How can a small protein grip a helical surface where greasy side chains sit beside a polar amide and a negative charge? It has to cover the nonpolar groups without stranding the polar ones. That is the problem at this site on a HEPN domain-containing protein, and the binder is a 70-residue helical minibinder.

Target sequence: MTEDNRRRNLTLELKRSDESWLAAVNLRGLNLNADAVSRAYYAMVHMARAVLLTEGLEARTHSGVATLLNLHFVRAGRLPSSAPRALTQLQGEREAADDDASAIYSQEDVEDIFARALESCQTCRTLLAQDGWLD

Starting binder: MADDDDVGGLSEEERQQLLRLLVKFNPDKLREAHEQGPEAVESLKNEFLKTMAAKTPAERKEAIREAARQ

Folding the sequences together gives this model.
């Protein structure tokens, strides 16, 4: 992958992450909690894909994203293990939210999910900024 | 509190679908309303639902298309 293509794809993933996060916050504010959880998870996935692209890495699956983050960033001391852990933990919550319209999330569940998703996204964004990928 | 949400005969499923459209097509207005506080969010939500409930299905489609252009 050329560096120009890598930067273009990284910018697209950041845009998709930001759009997903805004949707998640808005859905939470409208008490559409299952939809909000799903969007928060996708915001994390897109941000994590942006991080992988700094090393020219891509994964076909969401679990592959977490695996590559662990292997190439956590083991290298560049990201805390909490970042890919949040992806793995919340994948189950997203699947429940997408597949079961009757899925019920308490306000505490949603706040906890959002806190973990936000921390993961912020941690990844800090790495991107430190490494010169955010303007 | 159960007495204020049955606007124009919309079912709960219809209300949720319309609120998802509000999120999709007016995300910045919703964000701004959240920044102002819960009263602003409720006002925007209720105004949108009331406006959409007064329309025919064809009119709702056209209004959604027009909002997407802005």
């Amino acid at each position: 992958m050329t560096e120009d293509n890598r930067r273009r794809n990284l910018t697209l993933e950041l845009k998709r992450s930001d759009e997903s996060w805004l949707a998640a916050v808005n859905l939470r504010g409208l008490n559409l909690n299952a939809d909000a959880v799903s969007r928060a998870y996708y915001a994390m996935v897109h941000m994590a894909r942006a991080v992988l692209l700094t090393e020219g890495l891509e994964a076909r699956t969401h679990s592959g994203v977490a695996t590559l983050l662990n292997l190439h960033f956590v083991r290298a001391g560049r990201l805390p293990s909490s970042a890919p852990r949040a992806l793995t933990q919340l994948q189950g919550e997203r699947e429940a939210a997408d597949d079961d319209a009757s899925a019920i999330y308490s306000q505490e569940d949603v706040e906890d999910i959002f806190a973990r998703a936000l921390e993961s996204c912020q941690t990844c964004r800090t790495l991107l900024a430190q490494d010169g990928w955010l303007d | 509190m159960a007495d204020d949400d049955d606007v124009g005969g919309l079912s709960e499923e219809e209300r949720q679908q319309l609120l998802r459209l509000l999120v999709k097509f007016n995300p910045d207005k919703l964000r701004e309303a959240h920044e102002q506080g819960p009263e602003a969010v409720e006002s925007l939500k209720n105004e949108f639902l009331k406006t959409m409930a007064a329309k025919t299905p064809a009119e709702r489609k056209e209004a959604i298309r027009e909002a997407a252009r802005q």

All structures and outcomes are computed rather than measured, with each effect coming from a comparison of modelled interfaces.

At the start, the binder's first helix sets Q16 against target L32 and V23 against target A23, N26 and L27, while its R20 forms a salt bridge with target D35. On the second helix, P27 and R31 each touch target L22 and make a backbone hydrogen bond to target N26. Binder L30 meets target N26 and L30, and binder H34 meets target N26 and G29. Each trial mutates the working design, meaning the best binder so far.

## Trial 1

What comes of P to F at position 27 with L to F at position 30?

The pair is predicted to be deleterious and is dropped. The original residues cover target L22, N26 and L30, but the variant cannot be placed reliably. Two aromatic rings may be too bulky here, though neither is tested alone.

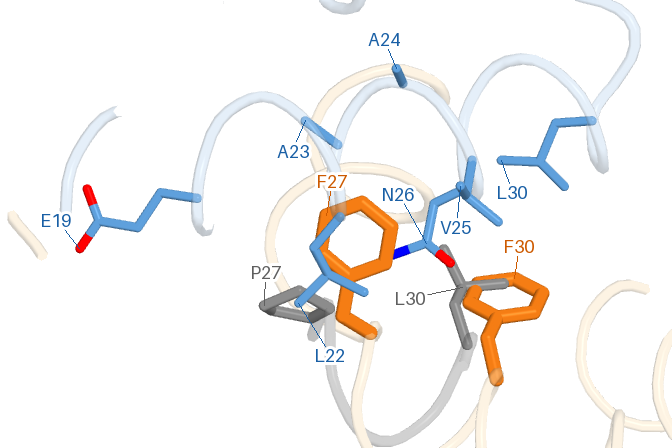
Binder F27 and F30, overlaid on the earlier pose near target L22, N26 and L30, with old side chains gray, new ones orange and target residues blue. Dashes in these pictures mark polar contacts in a single prediction; the discussion ignores those that don't recur across predictions.

## Trial 2

How does A to S at position 2 with H to R at position 34 fare?

It is predicted to be beneficial, and both mutations enter the working design. Loop position 2 has no lasting target contact either way. Where H34 rests against target N26 and G29, R34 touches target V25 and hydrogen-bonds to N26. Giving that amide a polar partner plausibly explains the gain.

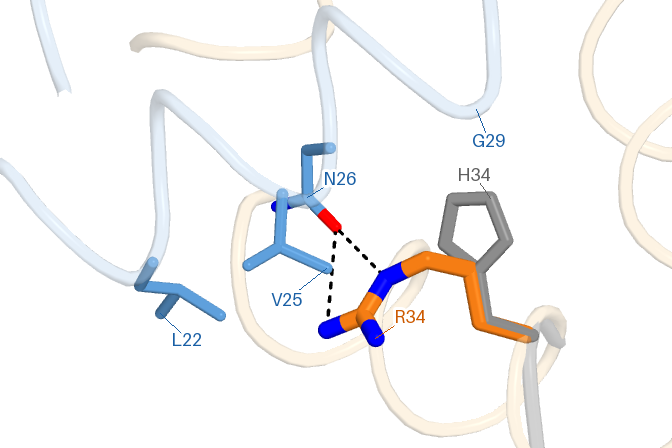
H to R at position 34, beside target L22, V25, N26 and G29.

## Trial 3

What about L to Q at position 22, D to L at position 28 and R to N at position 34?

Together they are predicted to be beneficial, so all are kept. N34 loses the contact with target V25 but still hydrogen-bonds to target N26, and binder R31 regains the backbone bond to N26 seen at the start. Before and after, binder position 22 lacks steady contact and position 28 only grazes target L22. A compact amide may let the helix sit better, but no mutation can be credited alone.

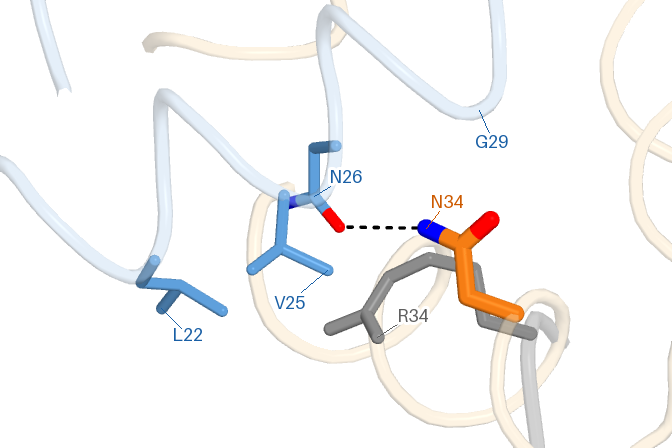
R to N at position 34, beside target L22, V25, N26 and G29.

## Trial 4

What follows from V to I at position 7 and R to G at position 31?

The change is predicted to be deleterious, and the working design stands. Loop position 7 stays out of the interface. G31 keeps the backbone bond to target N26 but has no side chain to cover target L22, a likely cost.

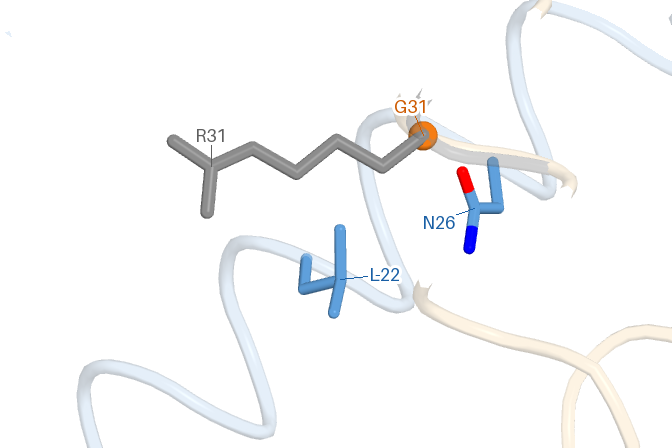
R to G at position 31, with target L22 and N26.

## Trial 5

What if D to E at position 5 accompanies R to G at position 31?

This pairing is predicted to be strongly deleterious and is discarded. Position 31 again loses target L22, although binder N34 picks up target V25. Loop position 5 has no steady contact, so the contacts do not explain the larger penalty.

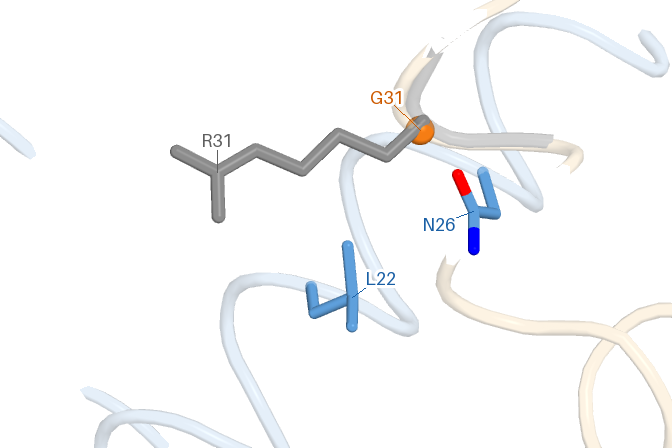
Glycine replacing binder R31, near target L22 and N26.

## Trial 6

How does R to G at position 31 do with E to R at position 62?

The variant is predicted to be deleterious and is set aside. Position 62, in the fourth helix, does not engage the target. Binder N34 and V41 gain contacts with target V25 and G29, respectively, but these apparently cannot make up for position 31 leaving target L22.

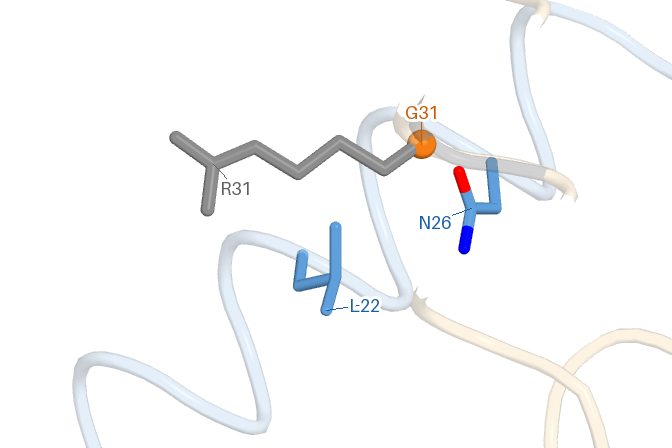
R to G at position 31, next to target L22 and N26.

## Trial 7

And R to G at position 31 with E to Q at position 35?

This too is predicted to be deleterious, and neither is kept. Binder position 35 has no stable contact, while G31 again retains its backbone bond and loses target L22. Four losses with different partners implicate glycine, whose flexibility may also loosen the helix.

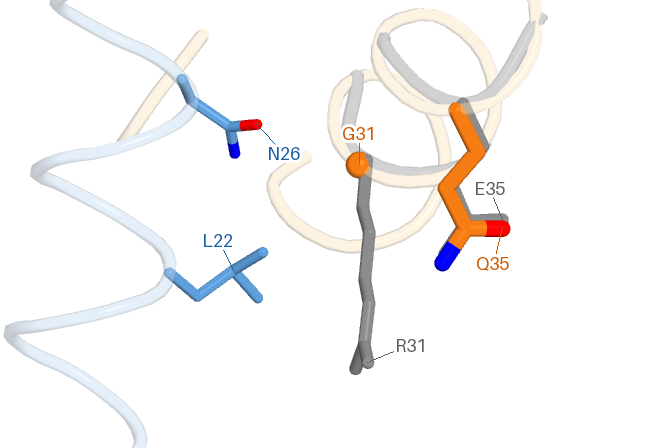
R to G at position 31 and E to Q at position 35, with target L22 and N26.

## Trial 8

What is the effect of R to F at position 31 and S to R at position 43?

It is predicted to be deleterious, leaving the working design unchanged. F31 preserves both the target L22 contact and the backbone bond to target N26, and position 43, in the third helix, stays outside the interface. The contacts offer no explanation.

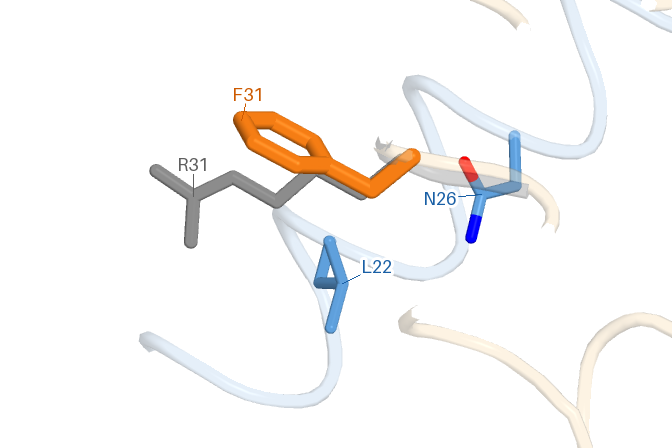
R to F at position 31, with target L22 and N26.

## Trial 9

What happens with L to Q at position 19 and R to L at position 31?

The pair is predicted to be strongly deleterious and is rejected. Binder L19 lightly brushes target L30 and L32, and R31 covers target L22, whereas the variant has no dependable placement. A polar group beside those leucines, the loss of arginine, or both could be responsible.

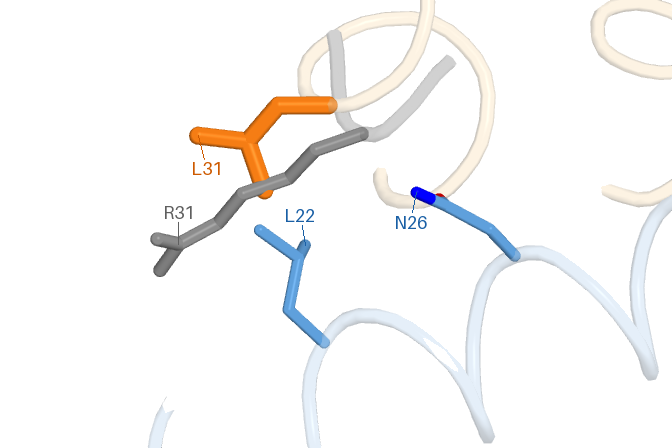
R to L at position 31, overlaid on the earlier pose near target L22 and N26.

## Trial 10

How does the binder take V to L at position 23 with L to H at position 30?

These mutations are predicted to be highly deleterious and are dropped. The old side chains together cover target A23, N26, L27 and L30, and no convincing complex emerges without them. Extra bulk and a more polar ring may both suit this largely nonpolar patch poorly.

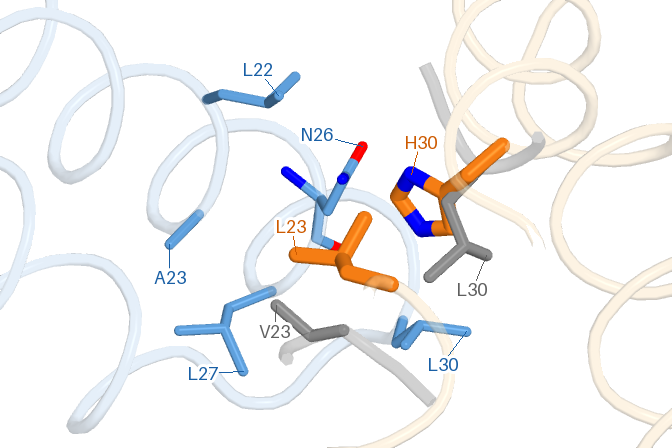
Binder L23 and H30, overlaid on the earlier pose near target A23, N26, L27 and L30.

## Trial 11

What do F to T at position 25 and K to Q at position 61 bring?

They are predicted to be beneficial and join the working design. Neither binder position, in the first and fourth helices respectively, holds a target contact before or after. The contacts leave the gain unexplained, though an effect on the binder's own fold is possible.

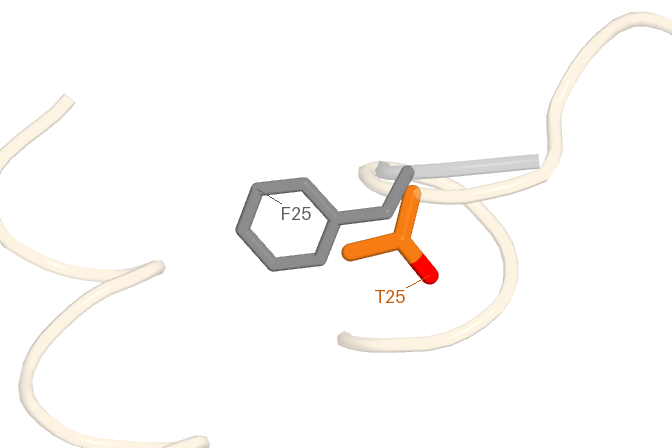
F to T at position 25, with no target residue near enough to draw.

## Trial 12

What results from P to R at position 27 and S to A at position 43?

The result is predicted to be deleterious, so both are discarded. R27 keeps proline's contact with target L22 and backbone bond to target N26, while position 43 remains uninvolved. With contacts unchanged, one possibility is that proline's rigid ring helps shape the start of the second helix.

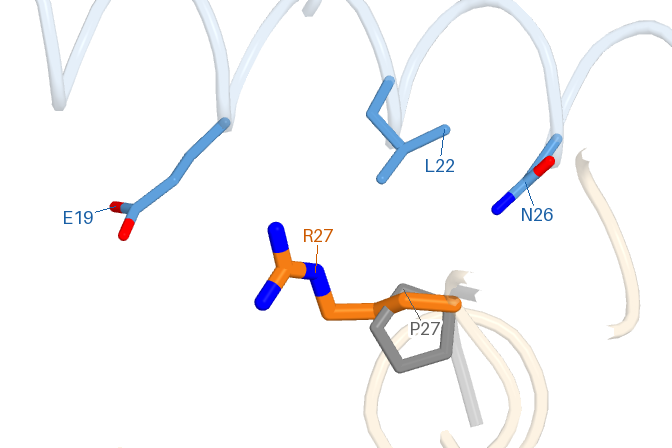
P to R at position 27, with target E19, L22 and N26.

## Trial 13

How about M to E at position 1 with P to V at position 27?

This is predicted to be strongly deleterious and is not adopted. Binder M1 has no steady contact, whereas P27 engages target L22 and N26, and the variant's position on the target is uncertain. Losing proline seems the likelier cause, even with a small nonpolar replacement.

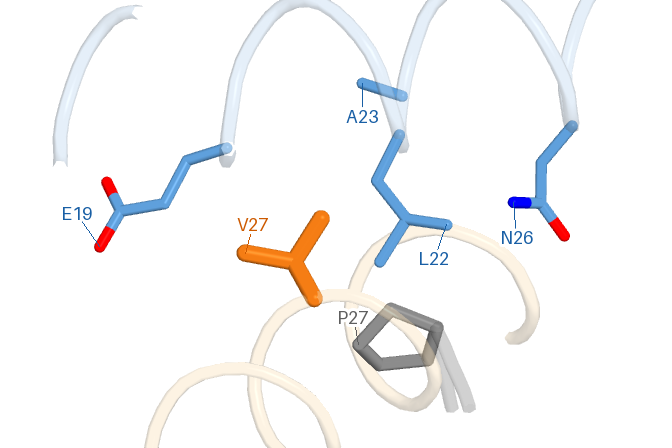
P to V at position 27, with target E19, L22, A23 and N26.

## Trial 14

What comes of L to V at position 30 and N to Q at position 34?

Though conservative, the pair is predicted to be strongly deleterious and is dropped. V30 still meets target N26 and L30. Q34 keeps the hydrogen bond to target N26 and adds target G29, and binder V23 gains target L30. The contacts do not account for the loss, which may reflect valine's lower helix propensity or glutamine's extra length.

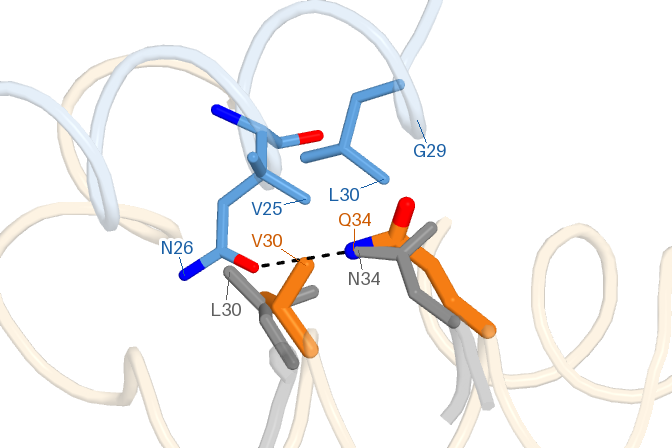
L to V at position 30 and N to Q at position 34, with target V25, N26, G29 and L30.

## Trial 15

How does N to L at position 34 fare with E to N at position 42?

The combination is predicted to be highly deleterious, and the working design stands. L34 lies against target V25, N26 and G29, and binder R31 also reaches V25, but leucine's side chain cannot hydrogen-bond to N26. Position 42 stays off the interface, so the missing bond is the likelier cause.

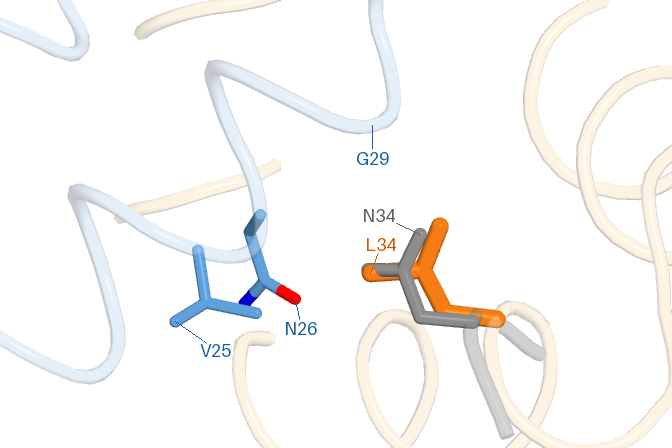
N to L at position 34, with target V25, N26 and G29.

## Trial 16

What if N to L at position 34 comes with Q to K at position 61?

Again the variant is predicted to be strongly deleterious and is rejected. L34 trades the hydrogen bond for simple contact with target N26 and G29. Position 61 makes no steady contact, but restoring lysine undoes part of trial 11 and could contribute.

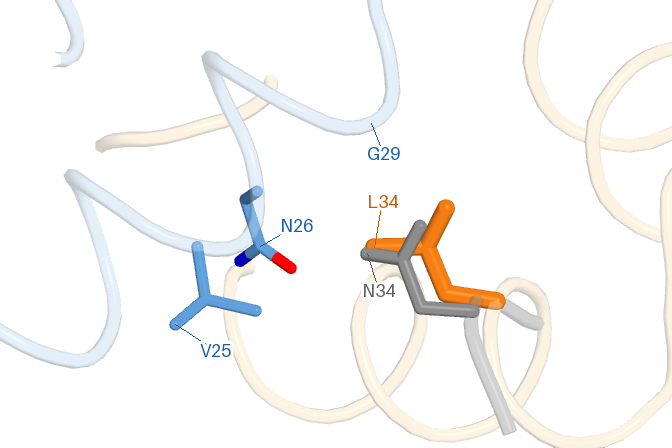
Leucine replacing binder N34, near target V25, N26 and G29.

## Trial 17

What follows from R to Y at position 20 and P to R at position 27?

Together they are predicted to be strongly deleterious, and neither is retained. No reliable bound arrangement emerges. Tyrosine cannot reproduce arginine's salt bridge to target D35, which may compound the loss of proline beside target L22 and N26.

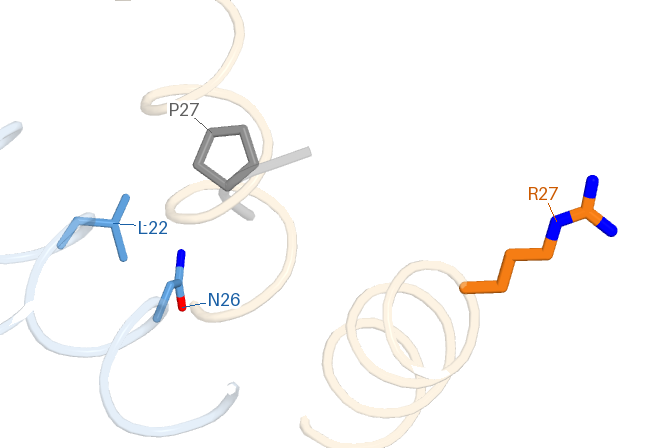
P to R at position 27, overlaid on the earlier pose near target L22 and N26.

## Trial 18

What is the effect of L to E at position 30 and K to E at position 45?

The effect is predicted to be highly deleterious, so both are dropped. Binder L30 and K45 both lean on target L30 in the working design, and the variant cannot be placed with confidence. Leucine and lysine's long hydrocarbon stem probably suit that greasy neighbor better than two carboxylates do.

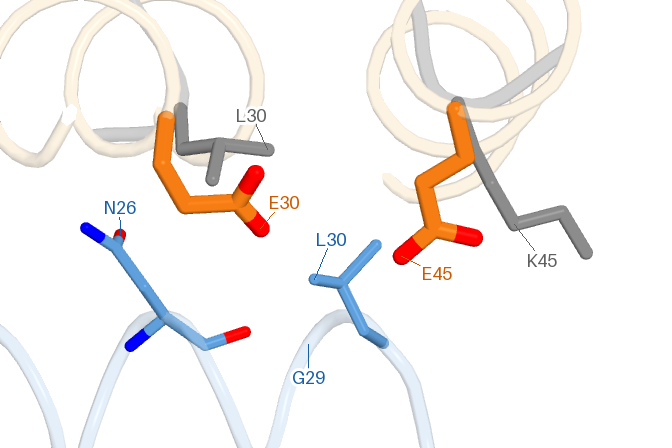
Glutamates at binder positions 30 and 45, overlaid on the earlier pose near target N26, G29 and L30.

## Trial 19

What happens with Q to N at position 22, N to L at position 34 and K to G at position 45?

The set is predicted to be strongly deleterious and is discarded. In the working design, Q22 grazes target L30, K45 rests on it, and N34 hydrogen-bonds to target N26. The variant has no trustworthy placement, plausibly because it gives up both that bond and lysine's cover.

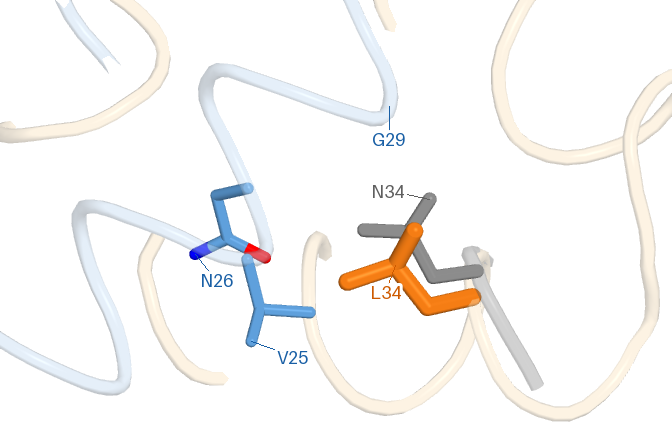
N to L at position 34, overlaid on the earlier pose near target V25, N26 and G29.

## The resulting design

The best design comes from trial 11 and carries the changes accumulated in trials 2, 3 and 11: S2, Q22, T25, L28, N34 and Q61. Its interface is confidently modelled and predicted to be far better than the starting one.

Final binder: MSDDDDVGGLSEEERQQLLRLQVKTNPLKLREANEQGPEAVESLKNEFLKTMAAKTPAERQEAIREAARQ

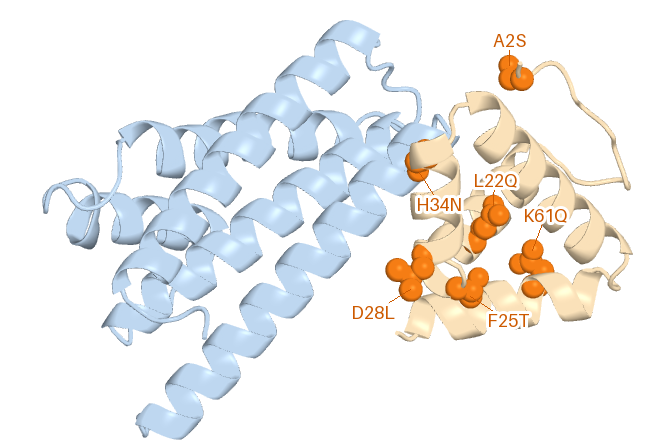
The whole final complex, with the target pale blue, the binder pale orange and side chains that differ from the start as orange spheres.

## What this target wants

The predictions favor hydrogen bonds to target N26 surrounded by closely fitted nonpolar contacts. On the binder's second helix, that means rigid proline at 27 and long-chained arginine at 31, both covering target L22 and making backbone bonds to N26. It also means leucine at 30 against target L30, and a compact hydrogen-bonding asparagine at 34.

Around this core, the favored binder keeps V23 against target A23, N26 and L27, sets Q16 and L19 on target L32 and K45 on target L30, and pairs positive R20 with target D35. Evidence here is thinner, since Q16 is never varied and the others change only alongside core positions.

The predictions argue against replacing binder P27, against glycine, phenylalanine or leucine at 31, against aromatic or charged residues at 30, and against leucine at 34. Even valine at 30 with glutamine at 34 fares poorly. These lessons are inferred from combined mutations, but they repeatedly suggest that fit and polar pairing matter more here than touching additional target residues.